# Minibinder design against proteasome assembly chaperone 1

Target, from Agaricomycetidae (possibly a single domain of the protein): MDIDPLADTVPPRHAVESDEEEDEYNPLQPQSSIPKPVDVQLVGDLAPVPAAGLLVASGALAKFWARGANLGEQIAAVMVDKIQVGLLFRPSWTKSVVLISEVTTRLPLWAMHPYARAVLDALQPSNVALLDTYAVSAYIAEERTAYSDAPLRYLCTDGPGPAFTSSAQPFAPPNLVQATSAAFLALRAQRSAAATLVLVPAPHIAPPAPRVLEPSSFAHLADDPVAWAPALVRTAHALSFAALAEPGKDAAWTAPAPEKAHPAAQEQRKRPTEFGMYI

Starting binder, 70 residues: MKEDDILVILLQAGFGLESVKEAIKSFSKEELEQMIKDLKEYLKHKPDSQYAENVKEAKKIIEERLKELE

In silico complex, binder last:
Amino acid sequence: MDIDPLADTVPPRHAVESDEEEDEYNPLQPQSSIPKPVDVQLVGDLAPVPAAGLLVASGALAKFWARGANLGEQIAAVMVDKIQVGLLFRPSWTKSVVLISEVTTRLPLWAMHPYARAVLDALQPSNVALLDTYAVSAYIAEERTAYSDAPLRYLCTDGPGPAFTSSAQPFAPPNLVQATSAAFLALRAQRSAAATLVLVPAPHIAPPAPRVLEPSSFAHLADDPVAWAPALVRTAHALSFAALAEPGKDAAWTAPAPEKAHPAAQEQRKRPTEFGMYI
Amino acid sequence: MKEDDILVILLQAGFGLESVKEAIKSFSKEELEQMIKDLKEYLKHKPDSQYAENVKEAKKIIEERLKELE
């Protein structure tokens, strides 16, 4: 039965229509309104556990940062409802585990907390650092800042170390972190454990979190910056490892060569969806 | 950075409302009042945000908790 009106004249009950679409035309499902559990599994060799530290790098920034980080071979995956969302590494230059999260597959809001919980429970890290972005144009402040002048920002469950106050500014109210990084921070805070979020300025507002979990969509990468400022990313790297109690890791990150403008993508009429991991 | 600024930011809408309920159990009356003020300011700046309804519900949950502390 097709209820889609021909004209986009009135989206009268956006939340209600979205809820019906979220229920997916299955109001008669026997499981009623009880939310289905989210299945999160870490698959691979996690040893040693407890981890000395955990760095979670997310999204397009993680893709860029990873190219310069010499991560070595992937040791494990984080699977959400049997879809790979995160890749785990143990780089030789750090005692910390590195999670490269949500590069090709983004989490819906309802999966962010179970994902973060499963990662923290499995790895039991002593220290957590989170590397993510904030959209400069969406940042609420008394004075507007051009993207080219936008600072690194941070959010800590405990007070920041001295390196933070000289190299970054706080991520201040009333601004919200509306990403999986907030779930990690909230869980660490609830457990009286330390975590630090380092935020690199981004020029575009990210697309909304998806409503469902599906394998790779290039839509969340369409507005990524062509190039990140290497000096800012190097500073964010240094701050992240200071928060992991591993200062002096600056040399472990080398700015990757600029990516070519997308000549192959411009020549293709449509990217295959299975190519999500090759951008 | 002040501890109450961090606690308010950590209770951001963007994850499930059950996490908000659990996280705020340890907050003081003053922290809850500050969180309500910050969420009101967010809604003032971002009334059409894709997250605005979740923020309104989080604010309501925090207001209910604040009344429990009176």

The site combines target helices bearing Leu109, His113, Ala182 and Ala186, a strand bearing Leu155, and loops that include Ile140 and the stretch from Phe171 to Ala179. Much of it is nonpolar, with backbone groups available for hydrogen bonding.

All structures and binding outcomes here are computed, and none is measured. Each trial mutates the parent sequence, meaning the best design so far, and is compared with it.

## Trial 1: Gln12Ile

Gln12, in the binder's first helix, hydrogen-bonds to the backbone of target Asn175 and rests against Leu176. Replacing it with isoleucine is expected to hurt, and the starting sequence stays. The variant has no reliably modelled placement, so its contacts cannot be read, though losing the amide's hydrogen bond may contribute.

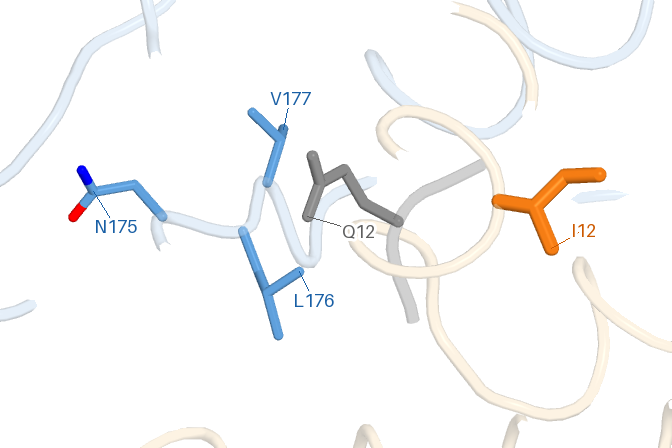
Gln12Ile near target Asn175, Leu176 and Val177, with the old side chain gray, the new one orange and target residues blue. These views use one predicted model apiece and draw its polar contacts as dashes; the description keeps to bonds found in a majority of the models.

## Trial 2: Asp5Ala

Asp5, early in helix 1, has no consistent contact with the target. The mutant comes out ahead in the prediction and becomes the parent sequence. Ala5 makes no consistent contact either, but the binder settles into a different position. The benefit is presumably indirect, perhaps from removing a charge or favoring the helix.

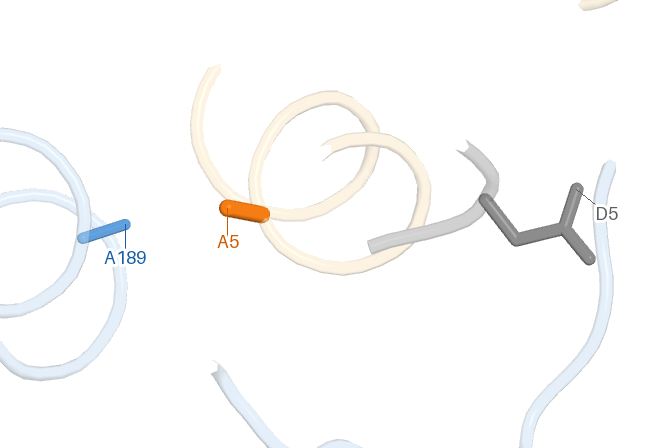
Asp5Ala near target Ala189, with the old binder superimposed on the new pose.

## Trial 3: Ser19Phe

Binder Ser19, in helix 2, lies against target His113. With phenylalanine here the modelled interface deteriorates, so the mutation is dropped. The ring touches His113 and Gln190, but the binder moves and its Ala23 loses Gln190. The extra bulk may be hard to accommodate in this arrangement.

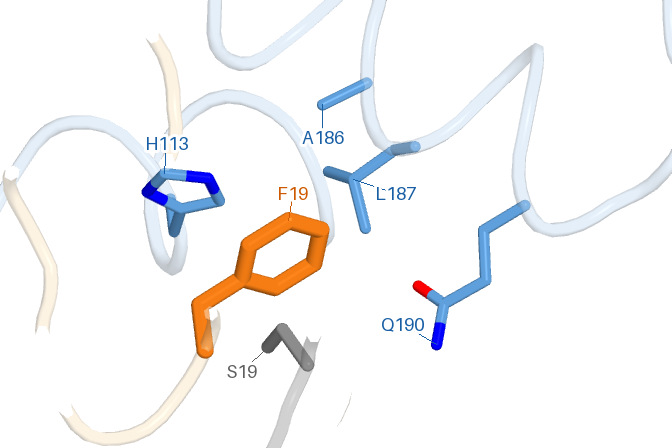
Ser19Phe with target His113, Ala186, Leu187 and Gln190.

## Trial 4: Leu7Val

Leu7, in binder helix 1, contacts target Pro173. Valine falls behind in the prediction and is not kept. It finds no steady partner, and the binder shifts. The shorter side chain probably cannot reach the target loop, and it is also less suited to a helix.

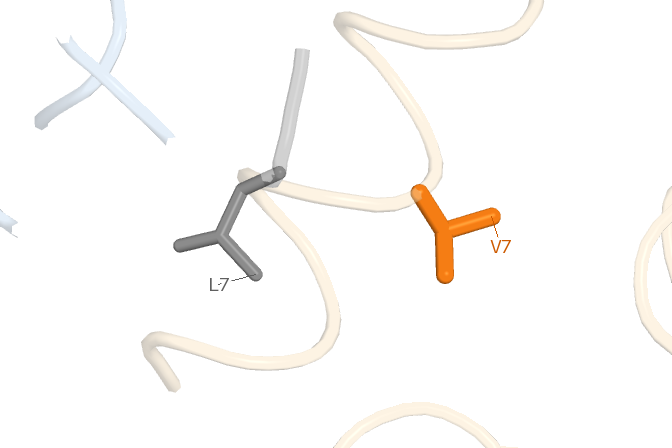
Leu7Val, with the old binder superimposed on the new pose and no target residue close enough to show.

## Trial 5: Leu11Ser + Gln12Ala + Ser19Phe

In the parent sequence, Leu11 sits against target Val177 and Ala182, Gln12 only grazes His113 and Ala182, and Ser19 touches His113. Together the mutations are expected to help, and all three carry forward.

The binder repositions. Ser11 still touches Val177 and now hydrogen-bonds to its backbone, Ala12 brushes Ala182 and Ala186, and Phe19 meets His113, Ala186, Leu187 and Gln190. Binder Leu7 gains target Phe171, while Ala23 loses Gln190 and Asp38 loses Pro173. Smaller residues at 11 and 12 may let helix 1 sit in a way that accommodates Phe19, which was unfavorable alone. No single mutation can be credited.

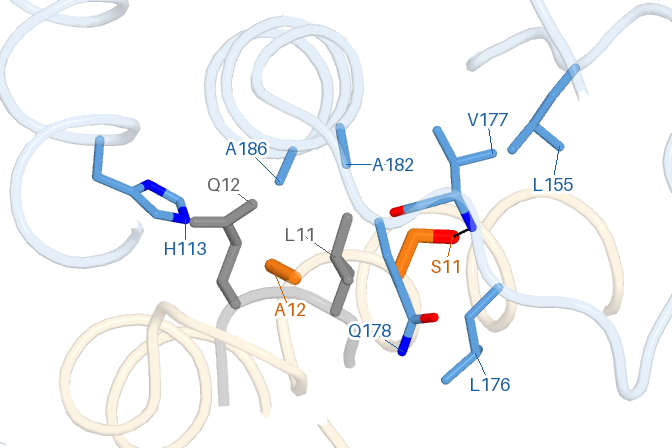
Leu11Ser + Gln12Ala with target residues including His113, Val177, Ala182 and Ala186.

## Trial 6: Phe15Gln

Phe15, in binder helix 1, is surrounded by target Leu109, Met112, His113, Ala182 and Ala183. The modelled interface improves with glutamine, which joins the parent sequence. Gln15 keeps Leu109 and Met112 and adds a hydrogen bond to the backbone of Ala179. This largely nonpolar pocket seems to reward a flexible side chain whose tip can satisfy a backbone group.

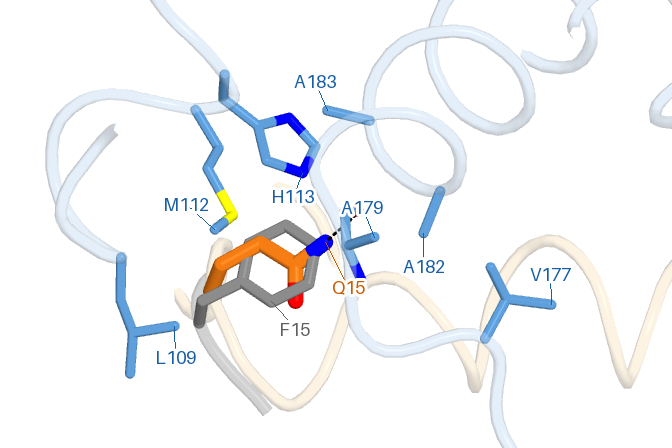
Phe15Gln with target residues including Leu109, Met112, His113 and Ala179.

## Trial 7: Asn54Tyr

Asn54, in binder helix 4, makes only glancing contact with target Leu109. Tyrosine is expected to hurt and is discarded. It gains no lasting contact, and as the binder shifts, Leu7 loses target Ala172 and Gln15 loses both Met112 and its bond to Ala179. The large ring appears to disturb the fit without offering anything in return.

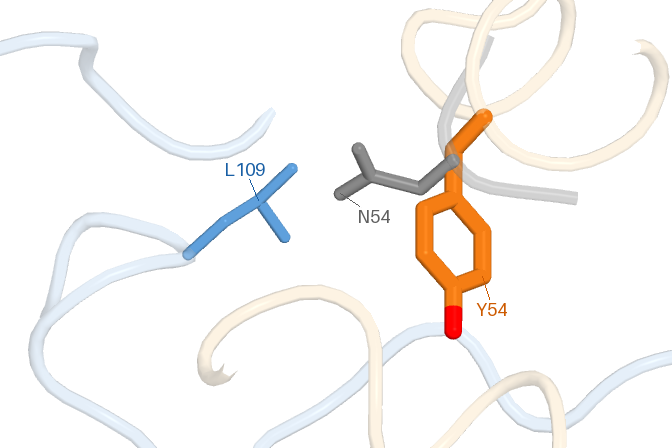
Asn54Tyr beside target Leu109.

## Trial 8: Phe19Leu

Binder Phe19 spans target His113, Ala186, Leu187 and Gln190. Leucine comes out ahead in the prediction and is carried forward. It touches only His113 and Leu187, but binder Gln15 and the backbone of Ala12 now hydrogen-bond to His113. Binder Tyr51 loses its bond to the Gln178 backbone. A smaller hydrophobic residue may leave His113 better placed to pair with helix 1.

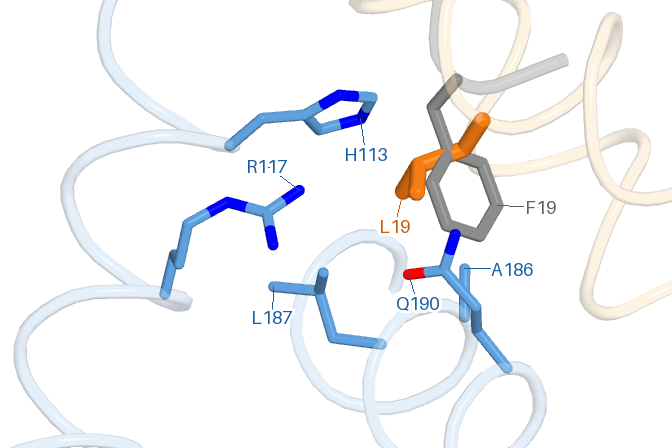
Phe19Leu with target His113, Arg117, Ala186, Leu187 and Gln190.

## Trial 9: Lys46His

Lys46, in a binder loop, hydrogen-bonds to the backbone of target Ala138 and lies along Ile140. The prediction puts histidine behind, so lysine stays. His46 preserves both interactions and also presses against Ala138. Elsewhere, binder Leu19 gains target Ala186 and Tyr51 regains its Gln178 backbone bond. These contacts do not explain the decline, though lysine's charge or flexibility may matter.

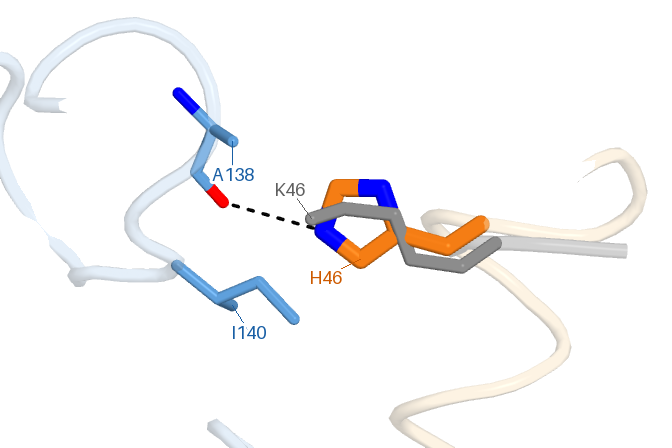
Lys46His with target Ala138 and Ile140.

## Trial 10: Gln15Tyr

Binder Gln15 now contacts target Met112 and His113, and hydrogen-bonds to His113 and the Ala179 backbone. With tyrosine the modelled interface deteriorates sharply, and the parent sequence is unchanged.

Tyr15 touches Leu109, His113, Ala182 and Ala183, bonding to the backbones of those alanines instead of glutamine's partners. Binder Leu19 and Tyr51 gain contacts, but Ala12 loses its His113 bond, Asp4 loses Leu155 and Gln50 loses Leu109. The new hydrogen bonds apparently cannot replace the network around His113 and Ala179.

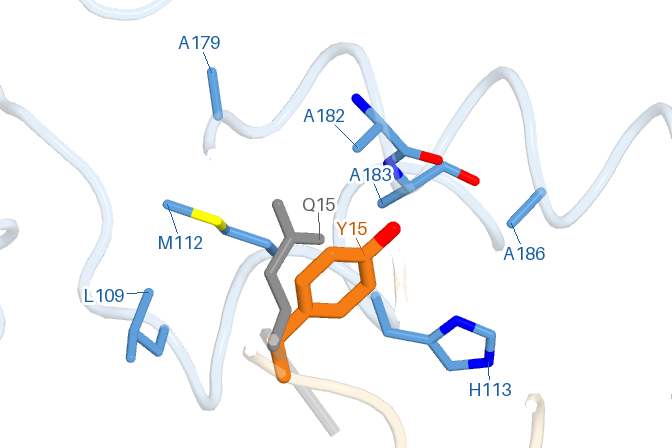
Gln15Tyr with target residues including His113, Ala179, Ala182 and Ala183.

## Trial 11: Asp38Pro

Asp38, in binder helix 3, touches target Pro173 in the current parent sequence. Proline is expected to hurt substantially and is not adopted. The Pro173 contact survives, binder Leu7 also reaches Pro173, and Tyr51 bonds to the Gln178 backbone. However, Asp4 loses target Leu155, Leu7 loses Leu176 and Ala12 loses its His113 bond. Proline lacks a backbone NH and may distort helix 3, unsettling helix 1 in turn.

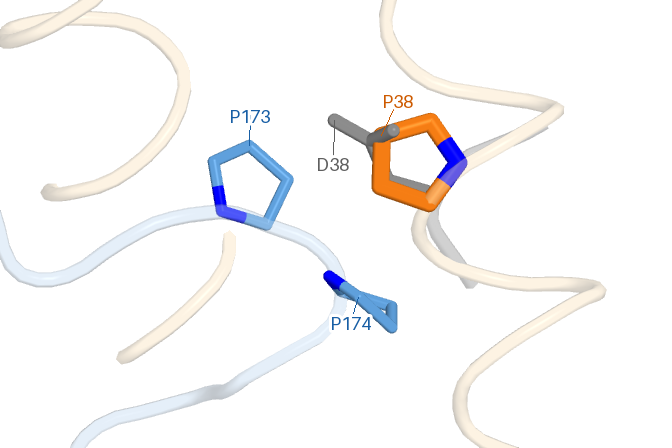
Asp38Pro with target Pro173 and Pro174.

## Trial 12: Asp4Leu

Asp4, near the start of binder helix 1, rests against target Leu155. Leucine comes out far behind in the prediction, so aspartate remains. Despite the nonpolar neighbor, Leu4 makes no stable contact. The binder moves, separating its Leu7 from target Leu176, Ala12 from His113 and Gln50 from Leu109. Aspartate often stabilizes the beginning of a helix, which could be its role here.

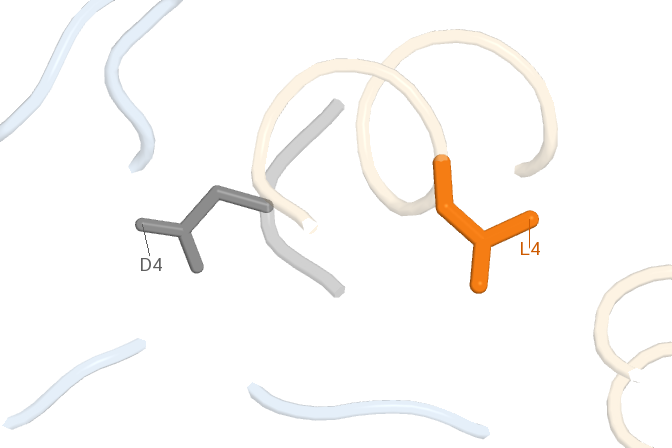
Asp4Leu, with the old binder superimposed on the new pose and no target residue near enough to draw.

## Trial 13: Gln15Phe

This mutation restores the starting residue in place of Gln15, the partner of target Met112, His113 and Ala179. The modelled interface gets worse, and glutamine is retained. Phe15 touches only Ala182 and Ala183. The binder shifts, its Val8 leaves target Ala186, and both Ala12 and Leu19 lose His113. Together with trials 6 and 10, this suggests the pocket suits a slender amide better than an aromatic ring.

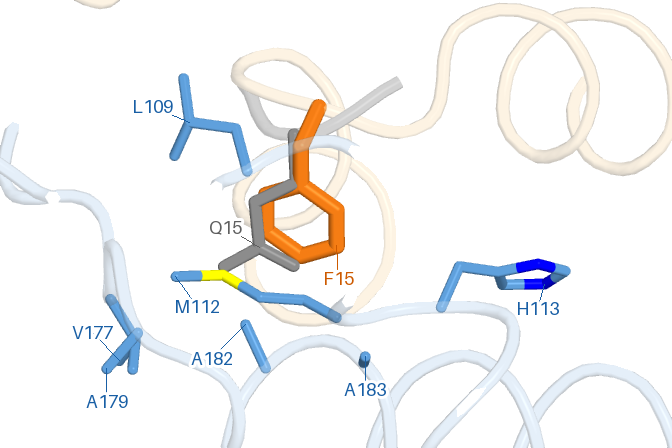
Gln15Phe with target residues including Met112, His113, Ala179, Ala182 and Ala183.

## Trial 14: Lys46Ile

Binder Lys46 still bonds to the backbone of target Ala138 and contacts Ile140. Isoleucine is expected to hurt badly and is set aside. The variant cannot be placed on the target with confidence. Its side chain cannot hydrogen-bond, but histidine kept the bond and also fell behind, so lysine's reach or charge probably contributes too.

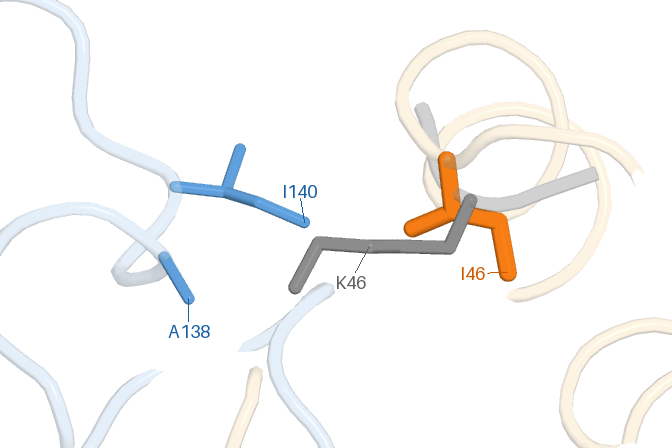
Lys46Ile with target Ala138 and Ile140, the variant superimposed on the earlier design's pose.

## The resulting design

The best design comes from trial 8 and carries Asp5Ala + Leu11Ser + Gln12Ala + Phe15Gln + Ser19Leu. It comes out far ahead of the start in the prediction, with a confidently modelled interface.

Final sequence: MKEDAILVILSAAGQGLELVKEAIKSFSKEELEQMIKDLKEYLKHKPDSQYAENVKEAKKIIEERLKELE

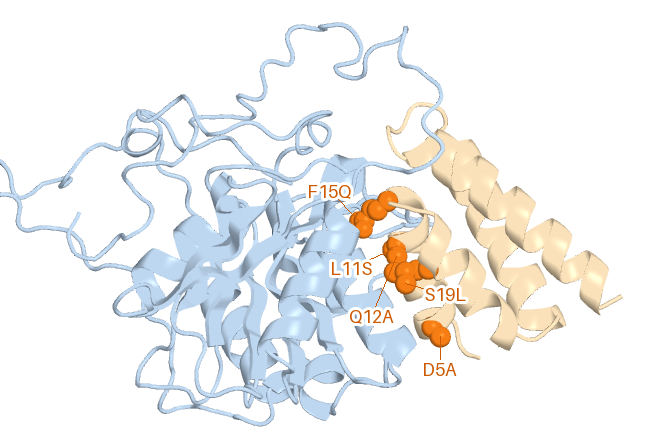
The final complex, with the target pale blue, the binder pale orange and side chains that differ from the start as orange spheres.

## What this target wants from a binder

The predictions favor a first helix that mixes nonpolar contact with well-placed hydrogen bonds. Binder Leu7 and Val8 cover target Leu155, with Leu7 reaching Phe171 and Leu176, and Val8 reaching Leu185 and Ala186. Small residues at 11 and 12, tested only in combination, allow bonds to the Val177 backbone and His113. Glutamine is favored at 15, linking His113 with the Ala179 backbone, and a medium-sized hydrophobic residue at 19, against His113 and Leu187.

Further along the binder, lysine is favored at 46, beside target Ala138 and Ile140. Binder Glu41, Tyr42, His45, Gln50 and Tyr51 extend the interface across the target's loops and Leu109, though none was varied.

The predictions argue against aromatic rings at binder position 15, tyrosine at 54, a shortened Leu7, proline at 38, leucine at 4, and histidine or isoleucine at 46. They favor preserving the hydrogen bonds around target His113 and Ala179 over simply adding bulk or contacts.